User: The target is region 2 of a sigma-70 protein from Actinomycetes, and the binder is a 94-residue minibinder.

Target: MGDLDEAASVFTGVRPRLFGIAYRMLGSASEADGLLQDVWLRWQATDRSVVDNPGAFLATTTTRLAIDELRSARARRETYVGPWLRSRSTPARTRSWVPSAGRRWNSRS

Starting binder: MEKEEIKEFIEEMLRKLKSGKLSAKELLDEFERFFERHKDRLPELLRRILKAVIENIREDLKPDDDDGKAMSKEFYKSALKYLAEYIEELEEEE

The two are predicted to dock like this:
């Protein structure tokens, strides 16, 4: 049917595993949710017709983005002027992700 | 110093994983042993990454999904390769 509907179905099926990866790397459910928004955007932009194993692709993407986030947070701490402004809760990440374009895959709670 | 030990460990695990001589359980055992031995001496960033890798491997070993076993191996190859590249960058800073 719709190409985005198929992509969303695949993503939703593996999202619990992706969340586990992100959460264990980032230590925060909020940061993990934000990371998965980035993973979803990359999945939408991917030519999915050439992806043999969507789960592996998404897991690899999630892992790379999580490590990049950890490196970026470390860099932010090192360049921040005020040490006590260095709260890990200050990344301007959006909270619970919902797919753009008005599709419903996320049921709350 | 500590980074060199971590780098050597990661590179060894990658070689074993690429050669197909290392299962996920064996990888978990090796990582847990290494982490327990060194956790108090690991840089904070590397400690977090290694702990996350260990926990991800442990979760993938739970029999939840038969097709996930092959995918689990691809997870760890990608993560370890990226981590080894990152550690090399850290060494060049010093």
């Amino acid at each position: 049917m719709g190409d985005l509907d198929e992509a969303a179905s695949v993503f939703t099926g593996v999202r619990p595993r992706l969340f586990g990866i992100a959460y264990r790397m980032l230590g925060s459910a909020s940061e993990a949710d934000g990371l998965l928004q980035d993973v979803w955007l990359r999945w939408q932009a991917t030519d999915r017709s050439v992806v043999d194993n969507p789960g592996a692709f998404l897991a690899t993407t999630t892992t790379r983005l999580a490590i990049d986030e950890l490196r970026s947070a470390r860099a932010r701490r090192e360049t921040y002027v005020g040490p006590w402004l260095r709260s890990r809760s200050t990344p301007a990440r959006t909270r619970s992700w919902v797919p753009s374009a008005g599709r419903r895959w996320n049921s709350r709670s | 110093m500590e980074k060199e030990e971590i780098k050597e460990f990661i590179e060894e695990m990658l070689r074993k994983l690429k050669s197909g001589k290392l299962s996920a359980k064996e990888l978990l055992d090796e990582f847990e042993r290494f982490f327990e031995r060194h956790k108090d001496r690991l840089p904070e960033l590397l400690r977090r990454i290694l702990k996350a890798v260990i926990e991800n491997i442990r979760e993938d070993l739970k029999p939840d999904d038969d097709d996930g076993k092959a995918m689990s191996k691809e997870f760890y190859k990608s993560a370890l390769k990226y981590l080894a590249e990152y550690i090399e960058e850290l060494e060049e800073e010093e």

Where do they meet?

Advisor: The binder's third and fourth helices lie against target helices, where nonpolar Ile21, Met25, Ile67 and Leu70 sit among Arg17, Arg24, Arg71 and Arg77. All structures and outcomes here are computed, with none measured. Each step is compared with the reference, the best design so far.

User: Binder Tyr86, in the fourth helix, rests against target Arg71. What does Tyr86Lys do?

Advisor: The modelled interaction holds steady. Lysine puts a positive charge near that arginine, apparently at little cost.

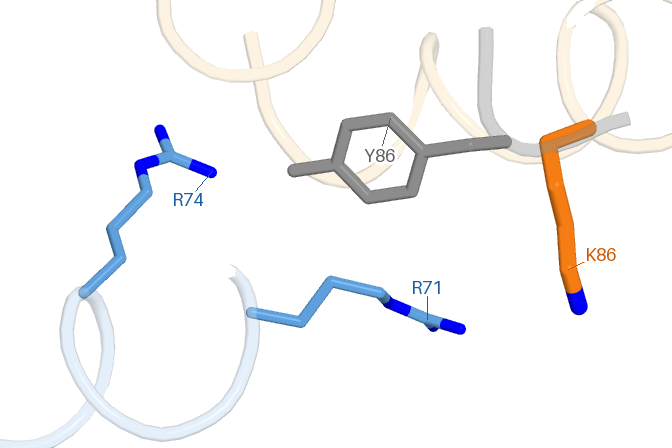
Tyr86Lys near target Arg71 and Arg74, with the old side chain gray, the new one orange and target residues blue. Dashes in these pictures mark polar contacts in a single prediction; the discussion ignores those that don't recur across predictions.

User: And Asp65Gln/Tyr86Trp? Binder Asp65 is in a loop, with no lasting target contact.

Advisor: Predicted strength is about the same. Gln65 grazes target Arg17, and the larger Trp86 ring reaches target Ile67 as well as Arg71, without evident benefit.

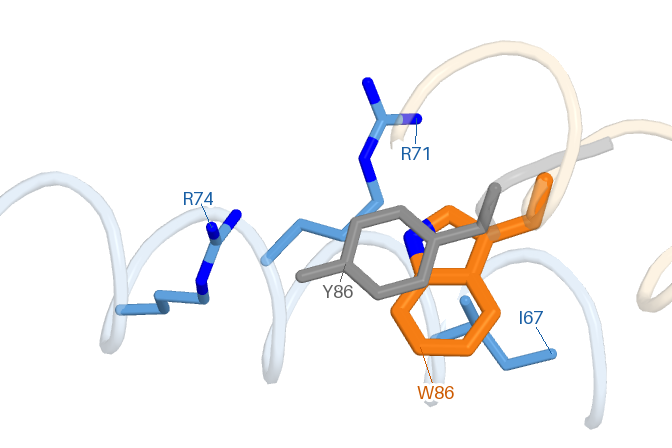
Tyr86Trp with target Ile67, Arg71 and Arg74.

User: What about Asp65Glu, at that same loop position?

Advisor: The modelled interaction is unmoved. Although longer, glutamate finds no steady partner on the target either.

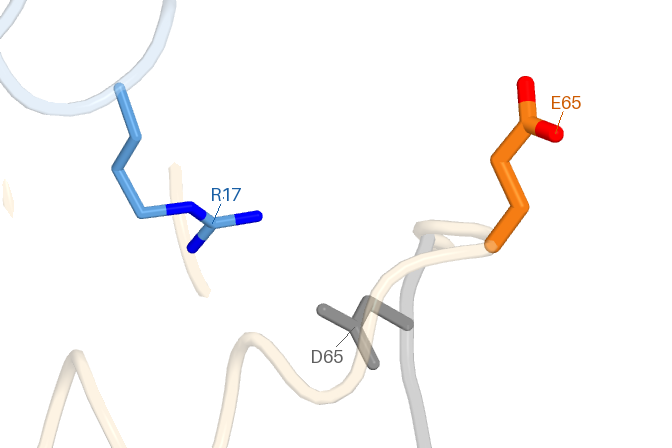
Asp65Glu with target Arg17.

User: Next is Glu55Gln/Ala79Asn. Glu55, in the binder's third helix, leans on target Arg24, while Ala79, in the fourth, skims target Thr63 and Ile67.

Advisor: Little changes in predicted strength. Asn79 hydrogen-bonds to target Thr63, but the binder shifts, Gln55 only brushes Arg24, and binder Glu59 loses its salt bridge to that arginine. Gains and losses may cancel.

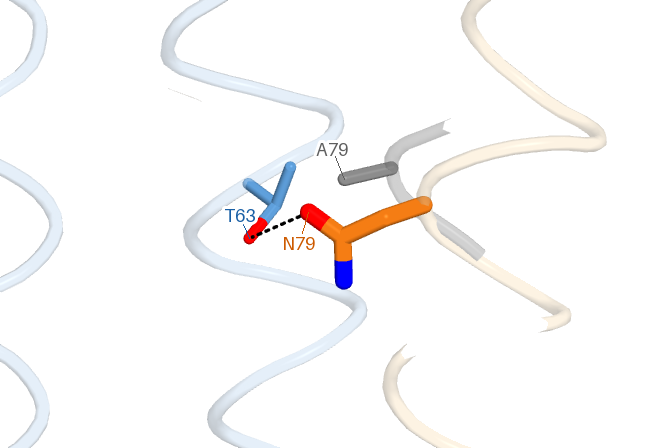
Ala79Asn with target Thr63.

User: How does Glu11Lys/Tyr86Phe fare? Binder Glu11, in the first helix, has no regular contact, and Tyr86 again starts against target Arg71.

Advisor: It comes out level in the model. Lys11 stays unengaged, and Phe86 meets target Ile67 and Arg71. The binder settles differently, bringing its Ile49 against target Met25 but parting its Glu59 from target Arg24.

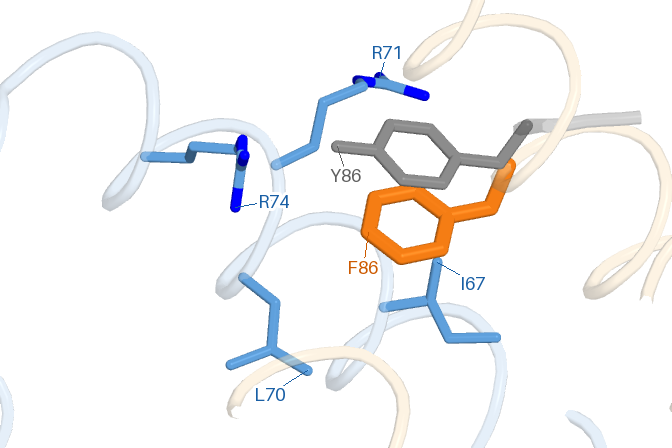
Tyr86Phe with target Ile67, Leu70, Arg71 and Arg74.

User: Glu44Gln/Glu89Leu replaces two acids, in the binder's third and fourth helices, that form salt bridges with target Arg77 and Arg71 respectively. What happens?

Advisor: The modelled interaction is neither stronger nor weaker. Gln44 loses steady contact and Leu89 only grazes Arg71, so these bridges seem dispensable, perhaps because water competes for exposed charges.

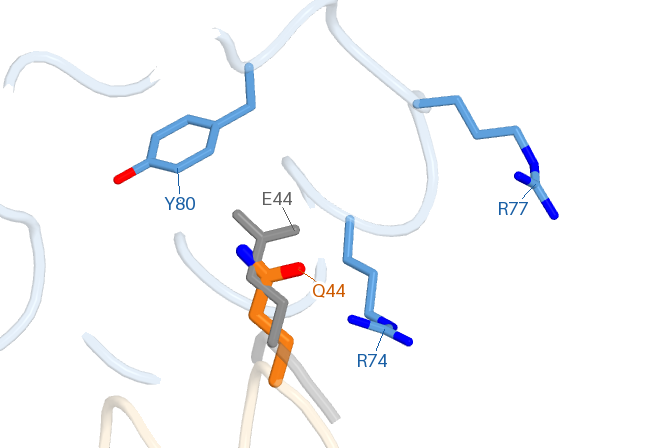
Glu44Gln with target Arg74, Arg77 and Tyr80.

User: Now Leu45Tyr/Asn56Arg, both in the binder's third helix. Leu45 nestles against target Leu70 and Arg71; Asn56 touches target Ile21 and hydrogen-bonds to Arg24.

Advisor: The modelled interaction gets weaker, and the binder has no reliable placement. Tyrosine may be too bulky, or the new arginine may be repelled by target Arg24. This pair cannot tell us which.

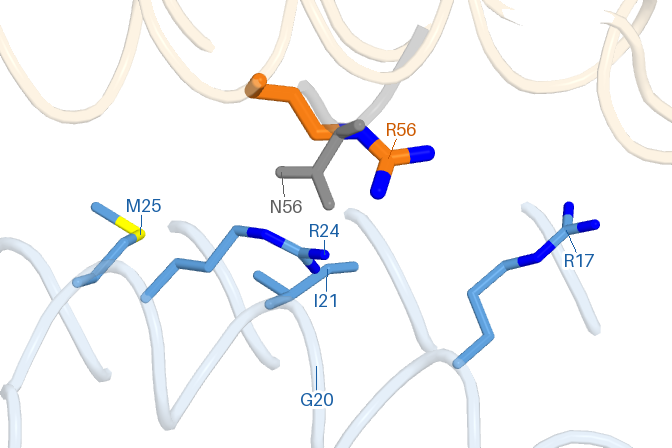
Asn56Arg with target Arg17, Ile21, Arg24 and Met25.

User: What of Glu59Asp/Glu93Leu? Glu59, in the binder's third helix, lies along target Arg24 and pairs with its charge. Glu93, in the tail, has no stable contact.

Advisor: The prediction stays about where it is. The shorter Asp59 keeps the salt bridge, though binder Asn56 loses its hydrogen bond to Arg24. Leu93 remains free.

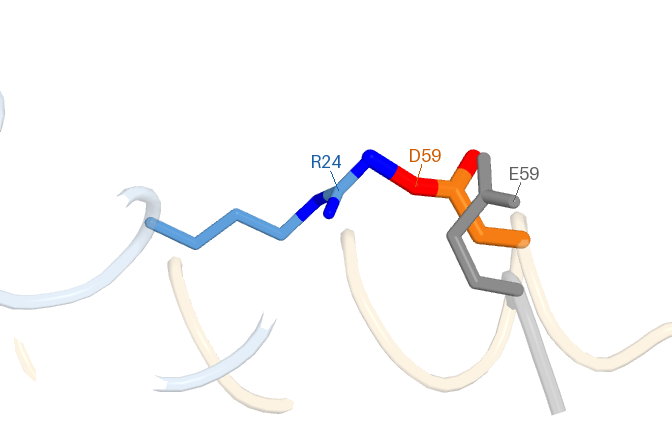
Glu59Asp with target Arg24.

User: And Ala52Leu/Leu90Lys? Ala52, in the binder's third helix, sits against target Arg24 and Met25, while Leu90, in the fourth, makes no steady contact.

Advisor: This gives a weaker modelled interaction, with the binding geometry left uncertain. Leucine plausibly overfills a space suited to alanine, although Lys90 could contribute by adding positive charge near an arginine-rich surface.

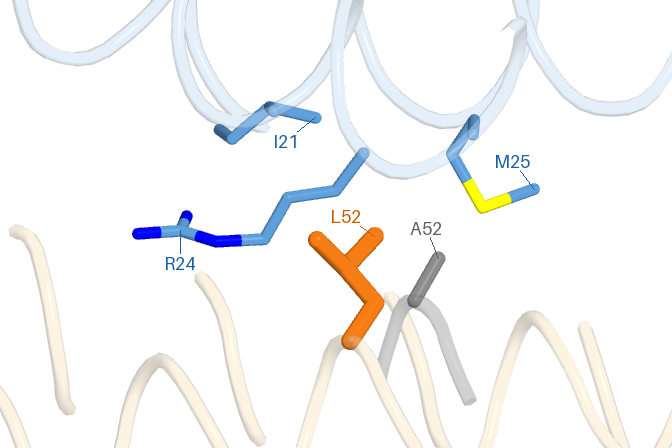
Ala52Leu with target Ile21, Arg24 and Met25.

User: What does Glu93Met do, back in the binder's unengaged tail?

Advisor: Predicted binding is essentially unchanged. Methionine finds no lasting contact, and binder Arg48 comes near the like-charged target Arg77 without apparent penalty.

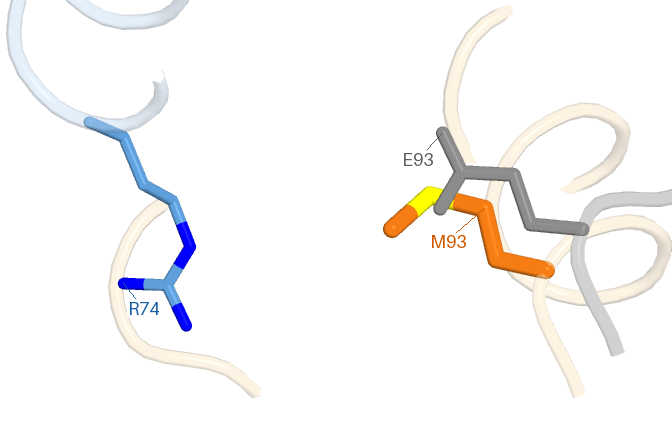
Glu93Met with target Arg74.

User: Consider Phe75Lys/Tyr86Glu. Phe75, in the binder's fourth helix, touches target Ile21 and Ala59, and Tyr86 touches target Arg71.

Advisor: In the model the interaction weakens, and no dependable arrangement emerges. Since position 86 tolerates several other residues, I suspect the charged lysine on a nonpolar patch, but neither change is tested alone.

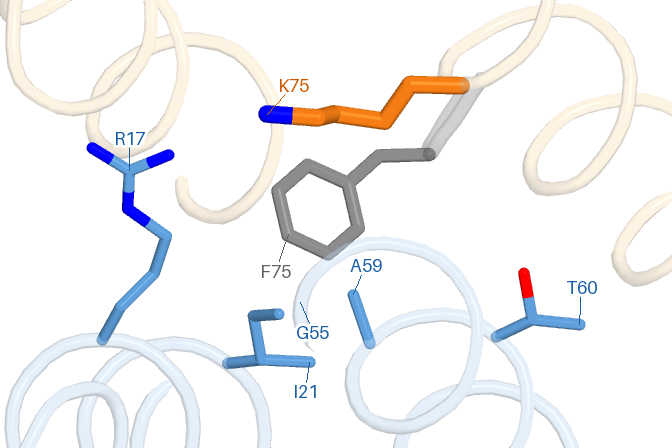
Phe75Lys, with the variant laid onto the earlier design's pose, near target Arg17, Ile21 and Ala59.

User: Glu74Lys reverses a charge in the binder's fourth helix, where glutamate rests on target Ala56. Does it matter?

Advisor: Hardly, for predicted strength. Lysine rests on Ala56 too, suggesting that this contact uses the carbon stretch both side chains share.

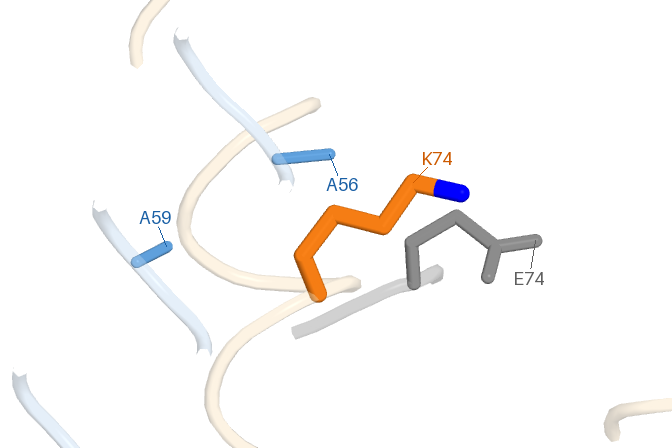
Glu74Lys with target Ala56 and Ala59.

User: How about Glu44Asp/Ser78His? Binder Glu44 bridges to target Arg77, and Ser78, in the fourth helix, meets target Thr60.

Advisor: The modelled interaction is comparable to the reference's. His78 stays against Thr60, while Asp44 gives up the bridge and just brushes target Arg74. Binder Glu59 also loses its bridge to target Arg24, again without evident cost.

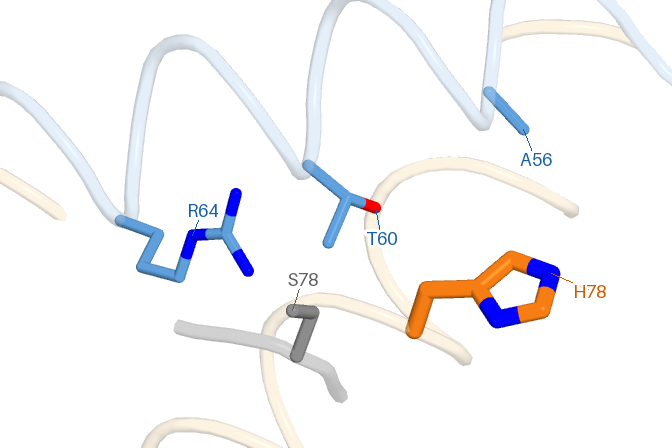
Ser78His with target Ala56, Thr60 and Arg64.

User: Met71, in the binder's fourth helix, lies against target Arg17 and Gly55. What comes of Met71Tyr?

Advisor: There is no real difference in computed strength. Tyrosine hydrogen-bonds to Arg17 and also covers target Ala56 and Ala59. However, the binder moves, its Phe75 leaves target Ile21, and its Glu59 bridge breaks, possibly offsetting the gain.

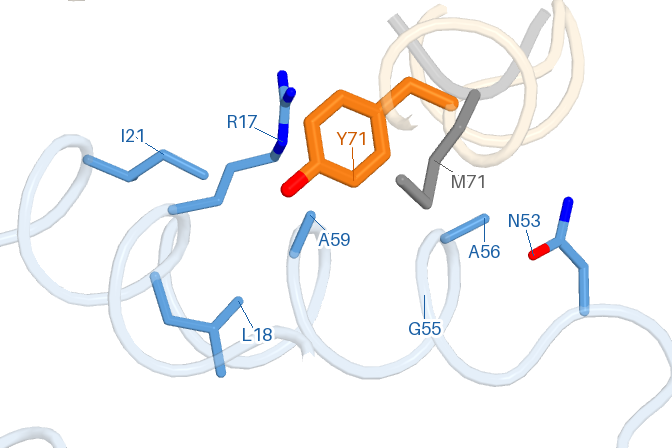
Met71Tyr with target Arg17, Gly55, Ala56 and Ala59.

User: And Asn56Glu, where the binder's asparagine touches target Ile21 and hydrogen-bonds to Arg24?

Advisor: The modelled interaction remains similar. Glutamate keeps the Ile21 contact and forms salt bridges with target Arg17 and Arg24. The cost of stripping water from those charges may absorb the benefit.

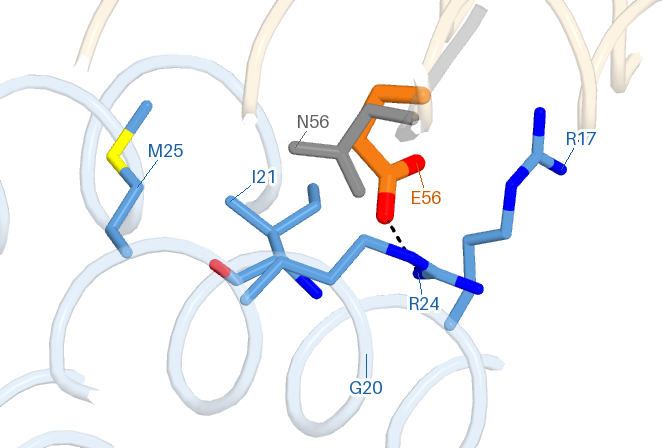
Asn56Glu with target Arg17, Ile21 and Arg24.

User: Next comes Glu55Asp/Asn56Gln. Both binder residues contact target Arg24, and Asn56 also meets Ile21.

Advisor: The modelled interaction gets much stronger, and this becomes the reference. Asp55 stays against Arg24, while Gln56 both hydrogen-bonds to it and lies along it.

The binder's fourth helix adjusts too: Met71 reaches target Ala59, Glu74 hydrogen-bonds to target Thr60, and Tyr82 trades target Arg64 for Arg71, which Tyr86 releases. Glutamine's longer neutral side chain may let both helices seat better, but the credit belongs to the pair.

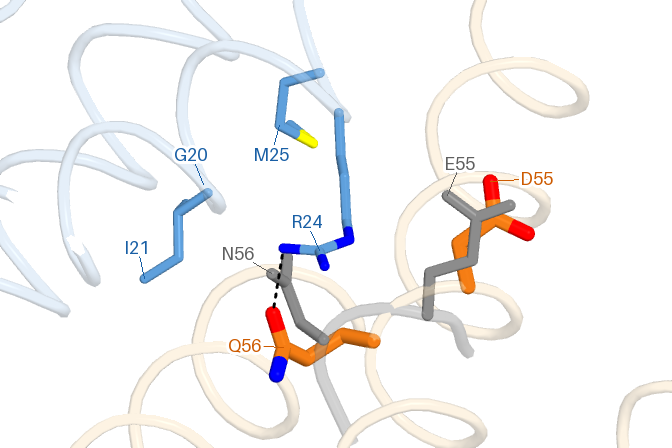
Glu55Asp/Asn56Gln with target Ile21, Arg24 and Met25.

User: On that reference, what does Ser72His do? Ser72, in the binder's fourth helix, has no persistent target contact.

Advisor: It strengthens the modelled interaction and is carried forward. His72 only skims target Arg17, and the hydrogen bond to target Thr60 passes from binder Glu74 to Ser78. These small differences don't clearly explain the gain.

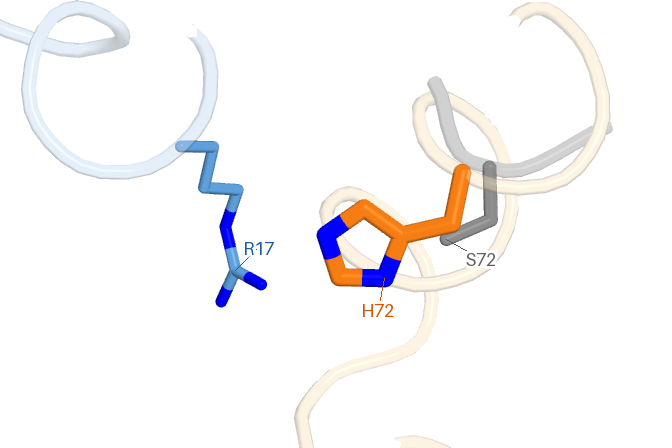
Ser72His with target Arg17.

User: Then Ala70Glu/Tyr86Phe, both in the binder's fourth helix? Ala70 has no steady contact, and Tyr86 now just grazes target Arg74.

Advisor: The modelled interaction gets weaker, so the reference stands. Glu70 brushes target Asn53, and Phe86 has no regular partner. Target Arg17 swaps a salt bridge with binder Asp65 for one with Asp67. The added acid may disturb that loop, but the lost tyrosine hydroxyl could also matter.

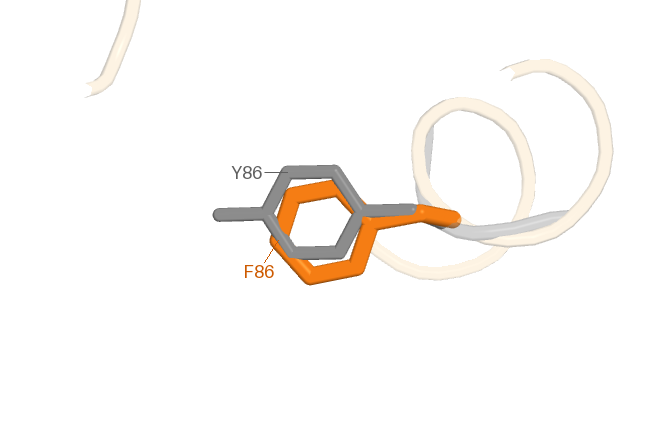
Tyr86Phe, with the old binder laid onto the new pose and no target residue close enough to draw.

User: What about Glu74Gln/Tyr76His, in the same binder helix? Glu74 rests on target Ala56, while Tyr76 makes no lasting contact.

Advisor: A stronger modelled interaction results, making this the reference. Gln74 lies against target Ala56 and Ala59 and hydrogen-bonds to Thr60, while His76 remains unengaged. A neutral amide may suit this uncharged patch, though His76 could help indirectly.

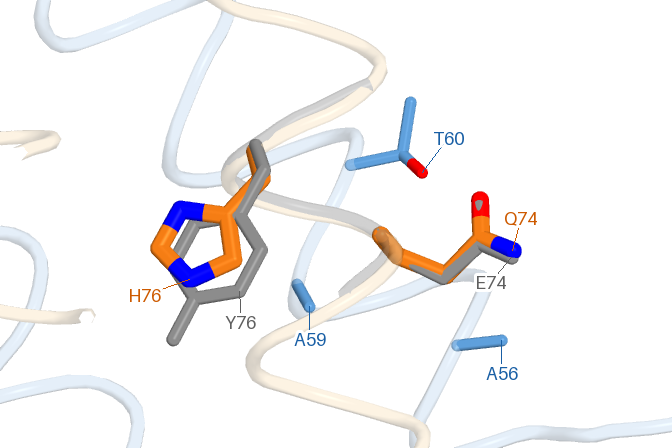
Glu74Gln/Tyr76His, with the old binder laid onto the new pose, near target Ala56, Ala59 and Thr60.

User: Which design is best overall?

Advisor: The one carrying Glu55Asp/Asn56Gln/Ser72His/Glu74Gln/Tyr76His. Its interface is confidently predicted, and its modelled interaction is far stronger than at the start.

Final binder: MEKEEIKEFIEEMLRKLKSGKLSAKELLDEFERFFERHKDRLPELLRRILKAVIDQIREDLKPDDDDGKAMHKQFHKSALKYLAEYIEELEEEE

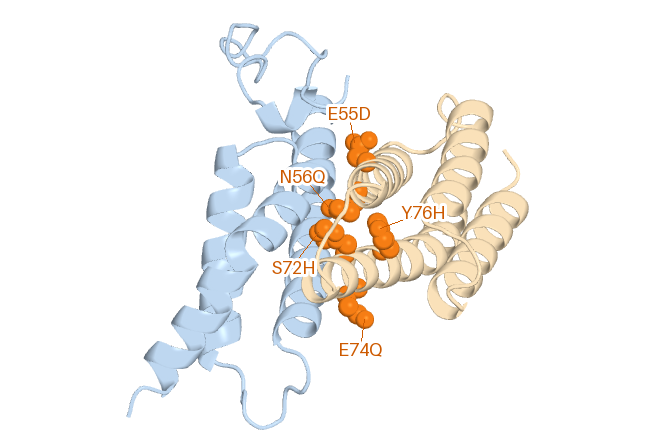
The final complex, with the target pale blue, the binder pale orange and the changed side chains as orange spheres.

User: So what does this target want from a binder?

Advisor: The predictions favor a nonpolar core with well-placed polar partners. Binder Leu45 and Ile49 cover target Leu70 and Ile67, and small Ala52 fits against target Arg24 and Met25. Binder Met71 spans target Val14, Arg17, Leu18, Gly55 and Ala59, Phe75 covers target Ile21, Met25 and Thr63, and Tyr82 meets target Ile67 and hydrogen-bonds to Arg71.

They also favor glutamine at binder positions 56 and 74, hydrogen-bonding to target Arg24 and Thr60, though these arrive together with Asp55 and His76 respectively. His72 helps on its own, for unclear reasons. Binder acids at 44, 59, 64 and 65 pair with target arginines, but adding or removing salt bridges often makes little predicted difference.

The changes to be wary of are extra bulk at binder positions 45 and 52, positive charge at 56 and 75, and an acid at 70. Each caution is an inference from a paired change.